Designing a minibinder against a DUF5675 family protein from Hallella

Target sequence: MQLTLQRYFFSDNYTLGRLYSGNHLICETLEPPSSHLNKHNPLRLIRKAKADGKRAIPKGVYELVMSYSPRFGKRYPRLHGVPGYEGILIHPGNYPADTKGCILPGWNRHPGMVSGSIAATAEIIGIAERAAAWGEKLTLKVVEEHYERSEYFDEVA

Starting binder sequence: SLRAQIAELRRQQQVFARRKAEEDAAARGYDPDDPELVADLARDLVLDPRGFRAFRDELGGDGLSPEQRRVFDLLFELNQREARQ

Predicted structure:
Amino acid sequence: MQLTLQRYFFSDNYTLGRLYSGNHLICETLEPPSSHLNKHNPLRLIRKAKADGKRAIPKGVYELVMSYSPRFGKRYPRLHGVPGYEGILIHPGNYPADTKGCILPGWNRHPGMVSGSIAATAEIIGIAERAAAWGEKLTLKVVEEHYERSEYFDEVA
Amino acid sequence: SLRAQIAELRRQQQVFARRKAEEDAAARGYDPDDPELVADLARDLVLDPRGFRAFRDELGGDGLSPEQRRVFDLLFELNQREARQ
């Protein structure tokens, strides 16, 4: 089974995306600013982009596995094999300040944030738990919608 | 009764969550009087384990009796079950 995270809004302060199963929209997502790199770019470029500040993970396909988080005291979906990153989870959060690279599911009903993040995370956990119960590998494909480098600023309006 | 205690605690949690949502909105430069935003944030706070711990701490923290702690633990479990629905 593969989920697709399609990033659709890019700014200096955050990235918005849509999470799909096939053509079914599960929720939206909030991430740090994108580097627009992919997982196969040289590690030094990925690390350099991250060193400039909070950065969303590179584009690519990552395995999702339920993993215990001591920080949260519960299990969340964790991405495996993210070059230049450790401990990348899908977990609840509302604002860019709540992530340094993790994916925050929810709904962008107000500029620069997501809401309904606990419920959206619970839905993704349910998908991951069902895949594990059937012995089915779950992957997340991270892509970007028609990106051209933009001079747009985060919700300057 | 236990049911009455849980119902009252849940009501208190809703009041706490709305107040915290207003504070969070204001701290982040959002309008704390926006009812849709506050309701959205409050729902998240009710379901968030960290939000629940903050609520518990405000009502007594270490001063809670073992019986009171059991009621809090039950409310937390019920909230988590409802989040999975």
């Amino acid at each position: 089974m593969q989920l697709t995270l399609q990033r659709y809004f890019f700014s200096d302060n955050y990235t918005l995306g849509r999470l799909y199963s096939g053509n079914h929209l599960i929720c939206e997502t909030l991430e740090p600013p994108s580097s627009h790199l992919n997982k196969h770019n040289p590690l030094r470029l990925i690390r350099k982009a991250k060193a400039d500040g909070k950065r969303a993970i590179p584009k690519g396909v990552y395995e999702l596995v339920m993993s215990y988080s001591p920080r949260f005291g519960k299990r969340y979906p964790r991405l495996h094999g993210v070059p230049g990153y450790e401990g990348i989870l899908i977990h609840p959060g509302n604002y860019p300040a709540d992530t340094k690279g993790c994916i925050l599911p929810g709904w962008n009903r107000h500029p620069g944030m997501v809401s309904g993040s606990i419920a959206a995370t619970a839905e993704i956990i349910g998908i991951a738990e069902r895949a594990a119960a059937w012995g089915e590998k779950l992957t997340l494909k991270v892509v970007e919608e028609h990106y051209e480098r933009s001079e747009y600023f985060d919700e300057v309006a | 009764s236990l049911r009455a205690q849980i119902a009252e605690l849940r009501r208190q949690q809703q009041v706490f969550a709305r107040r915290k949502a207003e504070e969070d909105a204001a701290a982040r430069g959002y309008d704390p009087d926006d009812p849709e935003l506050v309701a959205d944030l409050a729902r998240d706070l009710v379901l968030d384990p960290r939000g629940f711990r903050a609520f518990r701490d405000e009502l007594g923290g270490d001063g809670l009796s073992p019986e009171q702690r059991r009621v809090f633990d039950l409310l937390f479990e019920l909230n988590q079950r409802e989040a999975r629905q």

All structures and binding outcomes described here are predicted by computation, and none has been measured in the laboratory.

1. The first variant is L37V+L47I, both in the binder's second helix. In the starting design, our initial baseline, Leu37 rests against the target's His110 and Met113, and Leu47 against its Ile118. The variant ranks far worse, with no reliable placement on the target. Both replacements stay hydrophobic but branch closer to the backbone, which may spoil the fit, although the pair cannot tell us which swap is responsible.

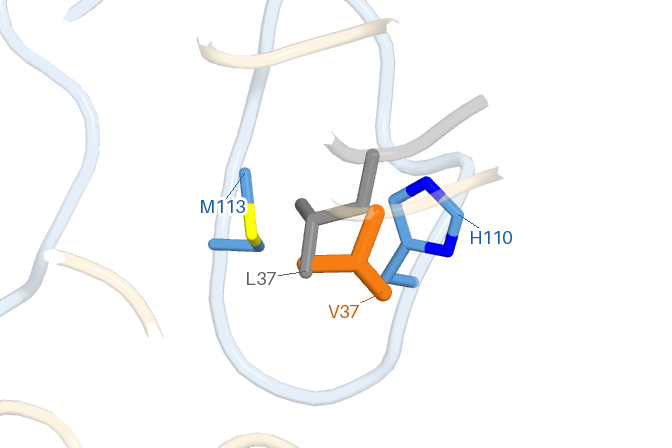
L37V is shown beside His110 and Met113, with the old side chain in gray, the new one in orange and target residues in blue. Only one of the repeated predictions is pictured each time, with dashes for its possible hydrogen bonds; the text goes by what most predictions agree on, which may be fewer bonds.

2. R28N shortens and neutralizes an arginine in the binder's first helix that lies against the target's Tyr95. The ranking is essentially unchanged, so the baseline stays. Asn28 still meets Tyr95, while the binder's Asp44 loses a hydrogen bond to the backbone of target Ser117. Arginine's length and charge appear dispensable here.

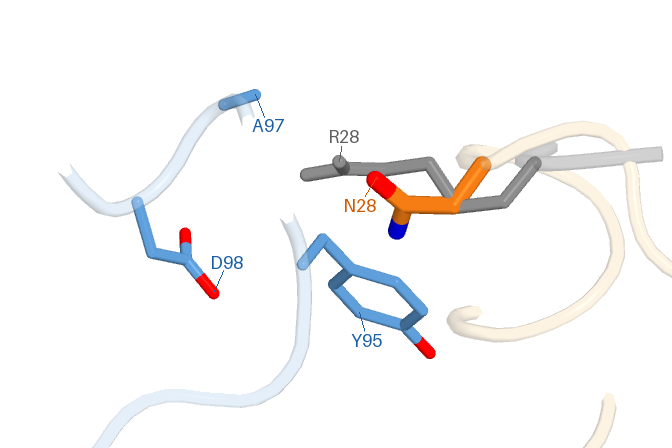
R28N is shown with the target's Tyr95, Ala97 and Asp98.

3. L37A trims the binder leucine that touches the target's His110 and Met113 down to a methyl group. The modelled interface deteriorates sharply, and the binder no longer has a dependable pose. This single swap shows that position 37 matters in its own right. Leucine probably supplies the reach and nonpolar surface needed to cover those target side chains, which would also fit the result with valine in variant 1.

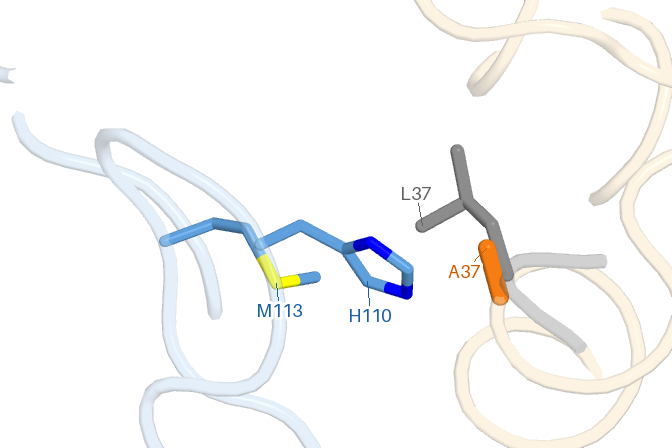
L37A is shown with the target's His110 and Met113.

4. L47F places an aromatic ring where the binder's Leu47 meets the target's Ile118. This variant ranks worse. Phe47 keeps the Ile118 contact, and the binder's Tyr30 and Leu41 gain contacts with target Pro111 and Met113, respectively. Those additions do not explain the decline, but a broad, flat ring may fit against Ile118 less well than leucine does.

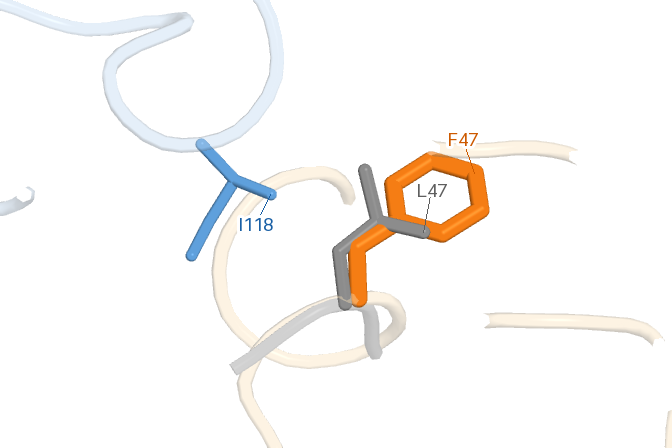
L47F is shown with the target's Ile118.

5. L47M gives the same binder position, where leucine touches the target's Ile118, a flexible, unbranched side chain. The modelled interface deteriorates. Met47 still reaches Ile118, and the binder's Arg50 now lies against target Phe72. Since both phenylalanine and methionine keep the contact yet lose ground, the site seems to favor leucine's particular shape over hydrophobicity alone.

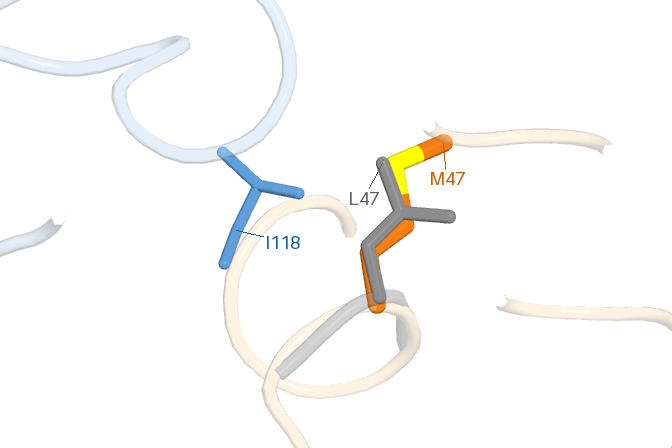
L47M is shown with the target's Ile118.

6. D24N+A83V changes the binder's first and fourth helices. Asp24 only grazes the target's Tyr95, and Ala83 makes glancing contact with its Ile118 and Ala122. The variant ranks better and becomes the baseline. Asn24 remains marginal, whereas Val83 settles against Ile118. Elsewhere, the binder's Arg50 meets target Phe72, and its Arg43 no longer sits near the similarly charged Arg109 of the target. Extra hydrophobic cover for Ile118 is a plausible reason for the gain, though neither swap is tested alone.

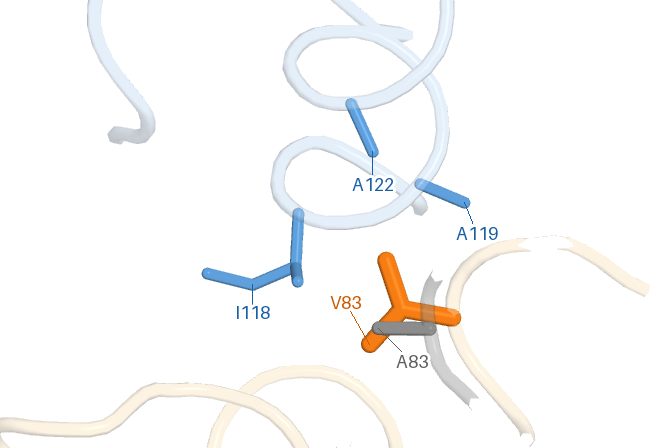
A83V is shown with the target's Ile118, Ala119 and Ala122.

7. L41D introduces a negative charge into the binder's second helix, where Leu41 lies against the target's Asn94 and Met113. The result ranks far worse, and the prediction cannot settle on a bound arrangement. Aspartate probably removes useful nonpolar contact with the methionine while placing a charge where it is poorly hydrated.

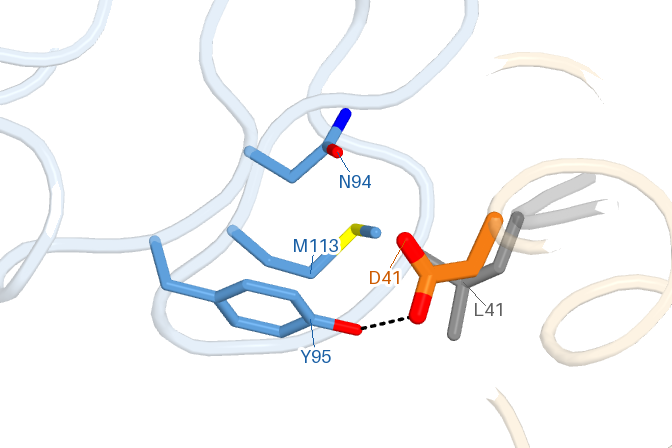
L41D is shown with the target's Asn94, Tyr95 and Met113.

8. D48Y+V83A alters two binder residues that touch the target's Ile118: Asp48, in a loop, and Val83, which returns to alanine. The modelled interface deteriorates. Tyr48 contacts the target's Pro92 and Ile118 and hydrogen-bonds to its Asn94, but Ala83 has no lasting contact. The binder also loses the Asp44 bond to target Ser117 and the Arg50 contact with target Phe72, and its Arg43 again approaches target Arg109. These losses may outweigh what tyrosine adds, so the pair gives no separate verdict on Tyr48.

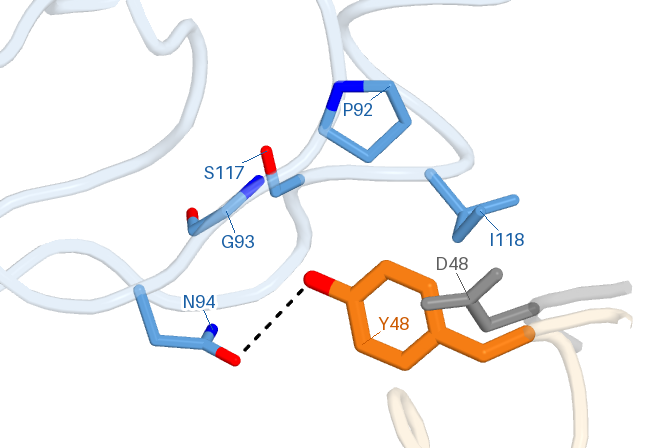
D48Y is shown with the target's Pro92, Gly93, Asn94, Ser117 and Ile118.

9. L45I replaces a leucine in the binder's second helix that has no persistent contact with the target. The modelled interface improves, and the swap joins the baseline. Ile45 also stays clear of the target, but the binder's Leu41, one helical turn away, now reaches target Tyr95. The benefit is presumably indirect, perhaps through a change in how the helix sits within the binder.

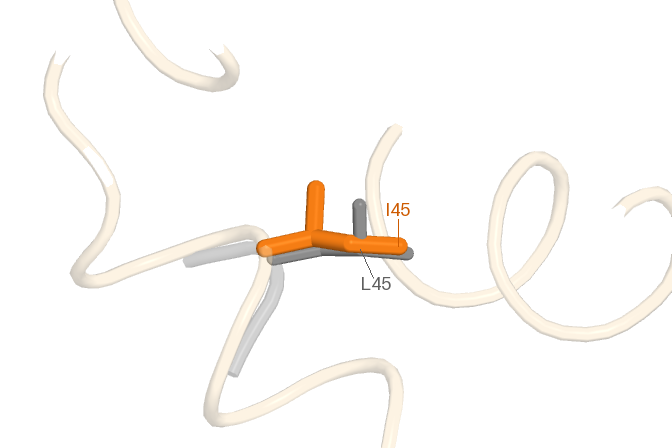
L45I is shown with no target residue near enough to be drawn.

10. A25Y+L47A enlarges the binder's Ala25, which brushes the target's Tyr95 from the first helix, and shrinks Leu47, which lies against target Ile118. This combination ranks far worse, leaving the binder without a credible pose. Uncovering Ile118 would fit the earlier preference for leucine at position 47, but the bulky Tyr25 could also crowd the interface.

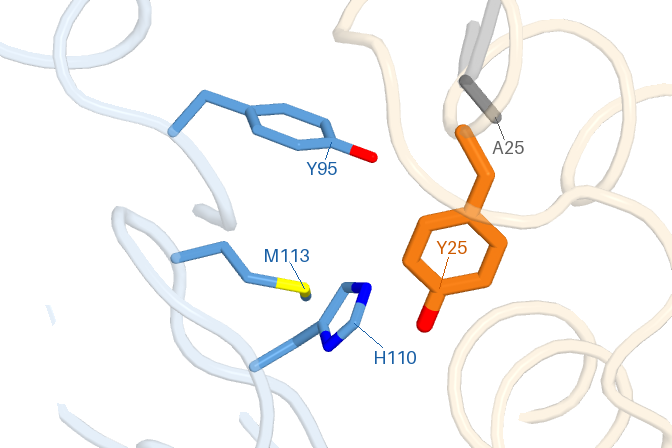
A25Y is shown with the target's Tyr95, His110 and Met113.

11. D44H replaces an aspartate in the binder's second helix that rests against the target's Gly116 and hydrogen-bonds to Asn94 and to the backbone of Gly116, Ser117 and Ile118. The modelled interface deteriorates severely, and no trustworthy complex emerges. Backbone NH groups at the start of a helix, as around target Ser117, are natural partners for a compact carboxylate. Histidine is larger and usually neutral, so it probably cannot reproduce this network.

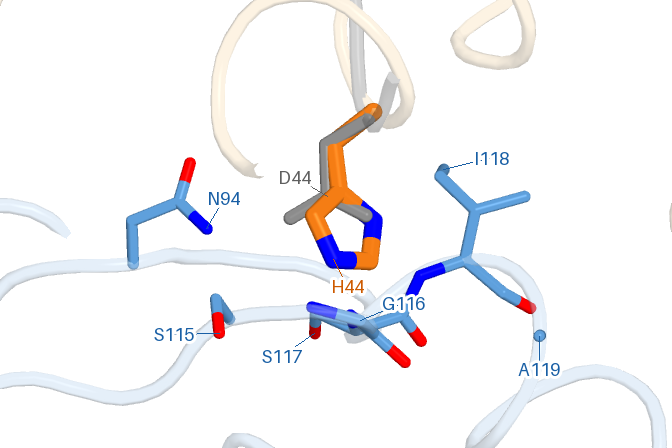
D44H, laid onto the earlier design's pose, is shown with the target's Asn94 and the stretch from Ser115 to Ala119.

12. R50A+V83R changes the binder's Arg50, which touches the target's Phe72 from the third helix, and Val83, which touches target Ile118. The variant ranks worse. Ala50 loses contact, while Arg83 reaches the target's Ile118 and Ala122 but brings positive charge near its Lys74. The binder's Arg28 gains a salt bridge to target Asp98, yet Leu41 lets go of target Met113 and Asp44 loses its bond to the Ile118 backbone. Charge repulsion and lost contacts could both contribute.

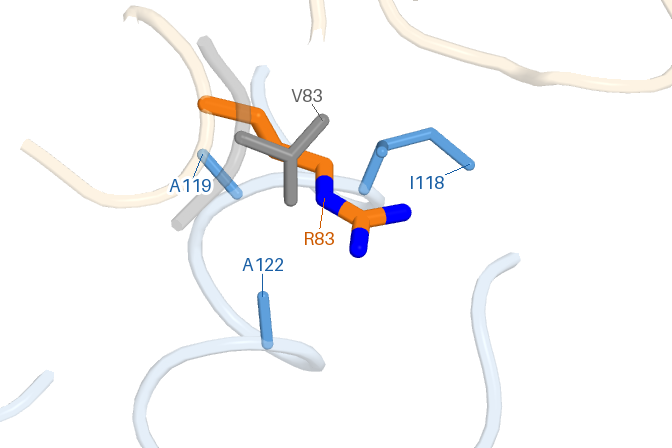
V83R is shown with the target's Ile118, Ala119 and Ala122.

13. R53N+Q80L changes Arg53 in the binder's third helix, which has no regular target partner, and Gln80 in the fourth, which skims the target's Lys74. Against the baseline, it ranks worse. Neither new residue holds a target contact. The binder's Val83 shifts from target Ile118 to Ala119, Leu41 leaves target Tyr95, and Asp44 loses its bond to the Ile118 backbone. Peripheral swaps may thus disturb the central contacts, though which one does so is unclear.

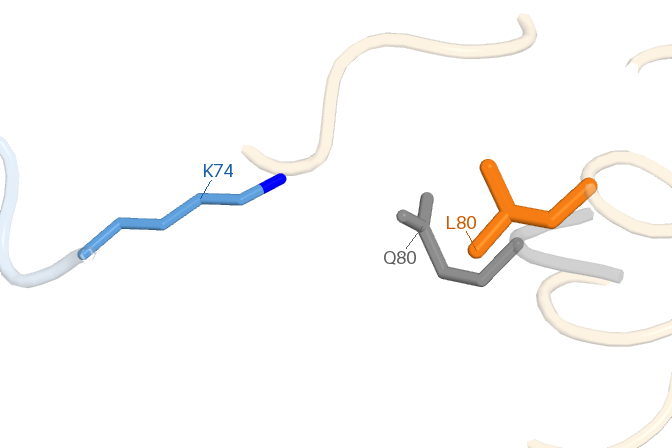
Q80L is shown with the target's Lys74.

14. V46R+P49D adds charges at the end of the binder's second helix and the start of its third, where neither Val46 nor Pro49 consistently touches the target. The modelled interface improves, and both swaps enter the baseline. Asp49 forms a salt bridge with the target's Lys74, while Arg46 stays out of contact. The binder's Leu41 loses target Tyr95, so that contact seems optional. The new charge pair is the likeliest explanation, but an indirect contribution from Arg46 remains possible.

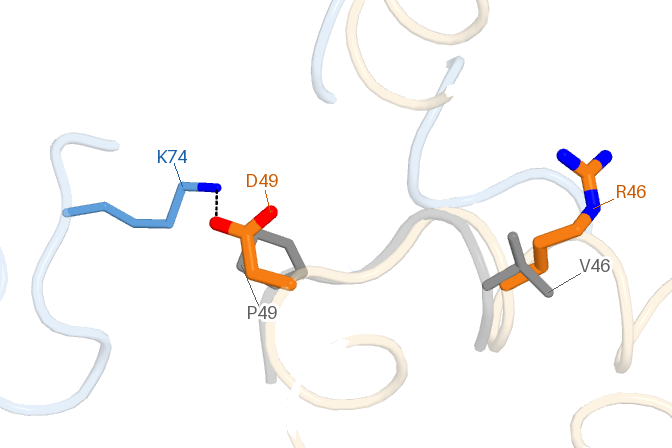
P49D and V46R are shown with the target's Lys74.

15. E36T+R50Y replaces Glu36 in the binder's second helix, which lightly touches the target's His110, and Arg50, which lies against target Phe72. The variant ranks about level with the baseline and is not carried forward. Thr36 sits against His110, and Tyr50 keeps the Phe72 contact while adding a hydrogen bond to its backbone. These new contacts bring no evident net benefit.

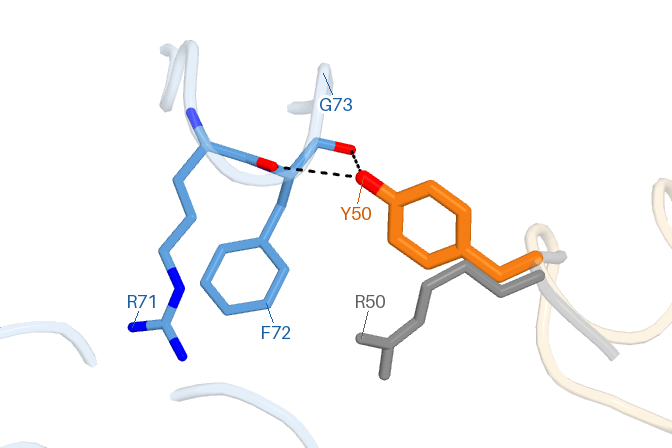
R50Y is shown with the target's Arg71, Phe72 and Gly73.

The best design overall is variant 14, which carries D24N+L45I+V46R+P49D+A83V. It ranks far better than the starting design, and its interface is predicted with confidence.

Final binder sequence: SLRAQIAELRRQQQVFARRKAEENAAARGYDPDDPELVADLARDIRLDDRGFRAFRDELGGDGLSPEQRRVFDLLFELNQREVRQ

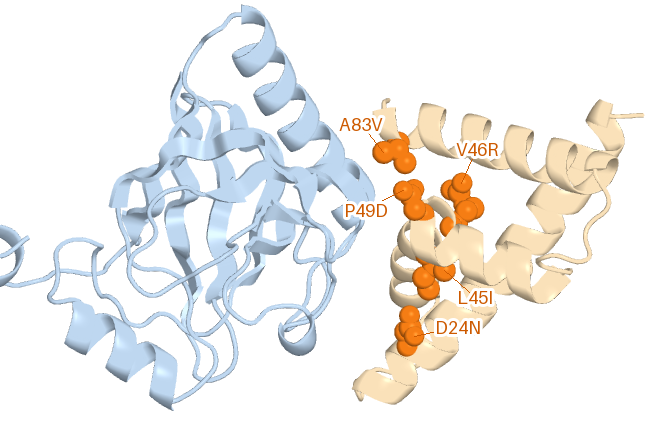
The whole final complex is shown with the target in pale blue, the binder in pale orange and the side chains that differ from the start as orange spheres.

For this target, the predictions favor an interface built on the binder's second helix. Position 44 calls for a compact hydrogen-bond acceptor, aspartate, facing the target's Asn94 and its backbone from Gly116 to Ile118. Leucines at 37 and 41 cover the target's His110, Met113 and Asn94, and leucine is the preferred residue tried at 47, against target Ile118. The binder's Tyr30 contacts target Tyr95, Pro111 and Met113, and its Asp40 forms a salt bridge with target Arg109, but neither is varied, so their importance is inferred from contacts alone.

Around that core, the predictions favor isoleucine at binder position 45, a modest hydrophobic side chain at 83 beside target Ile118, and a negative charge at 49 opposite target Lys74, although the latter two are supported only by paired swaps. Binder positions 28, 36 and 50 appear more tolerant. The changes to avoid are shrinking Leu37, charging Leu41, putting histidine in place of Asp44, reshaping Leu47 and, more tentatively, bringing positive charge near the target's Lys74.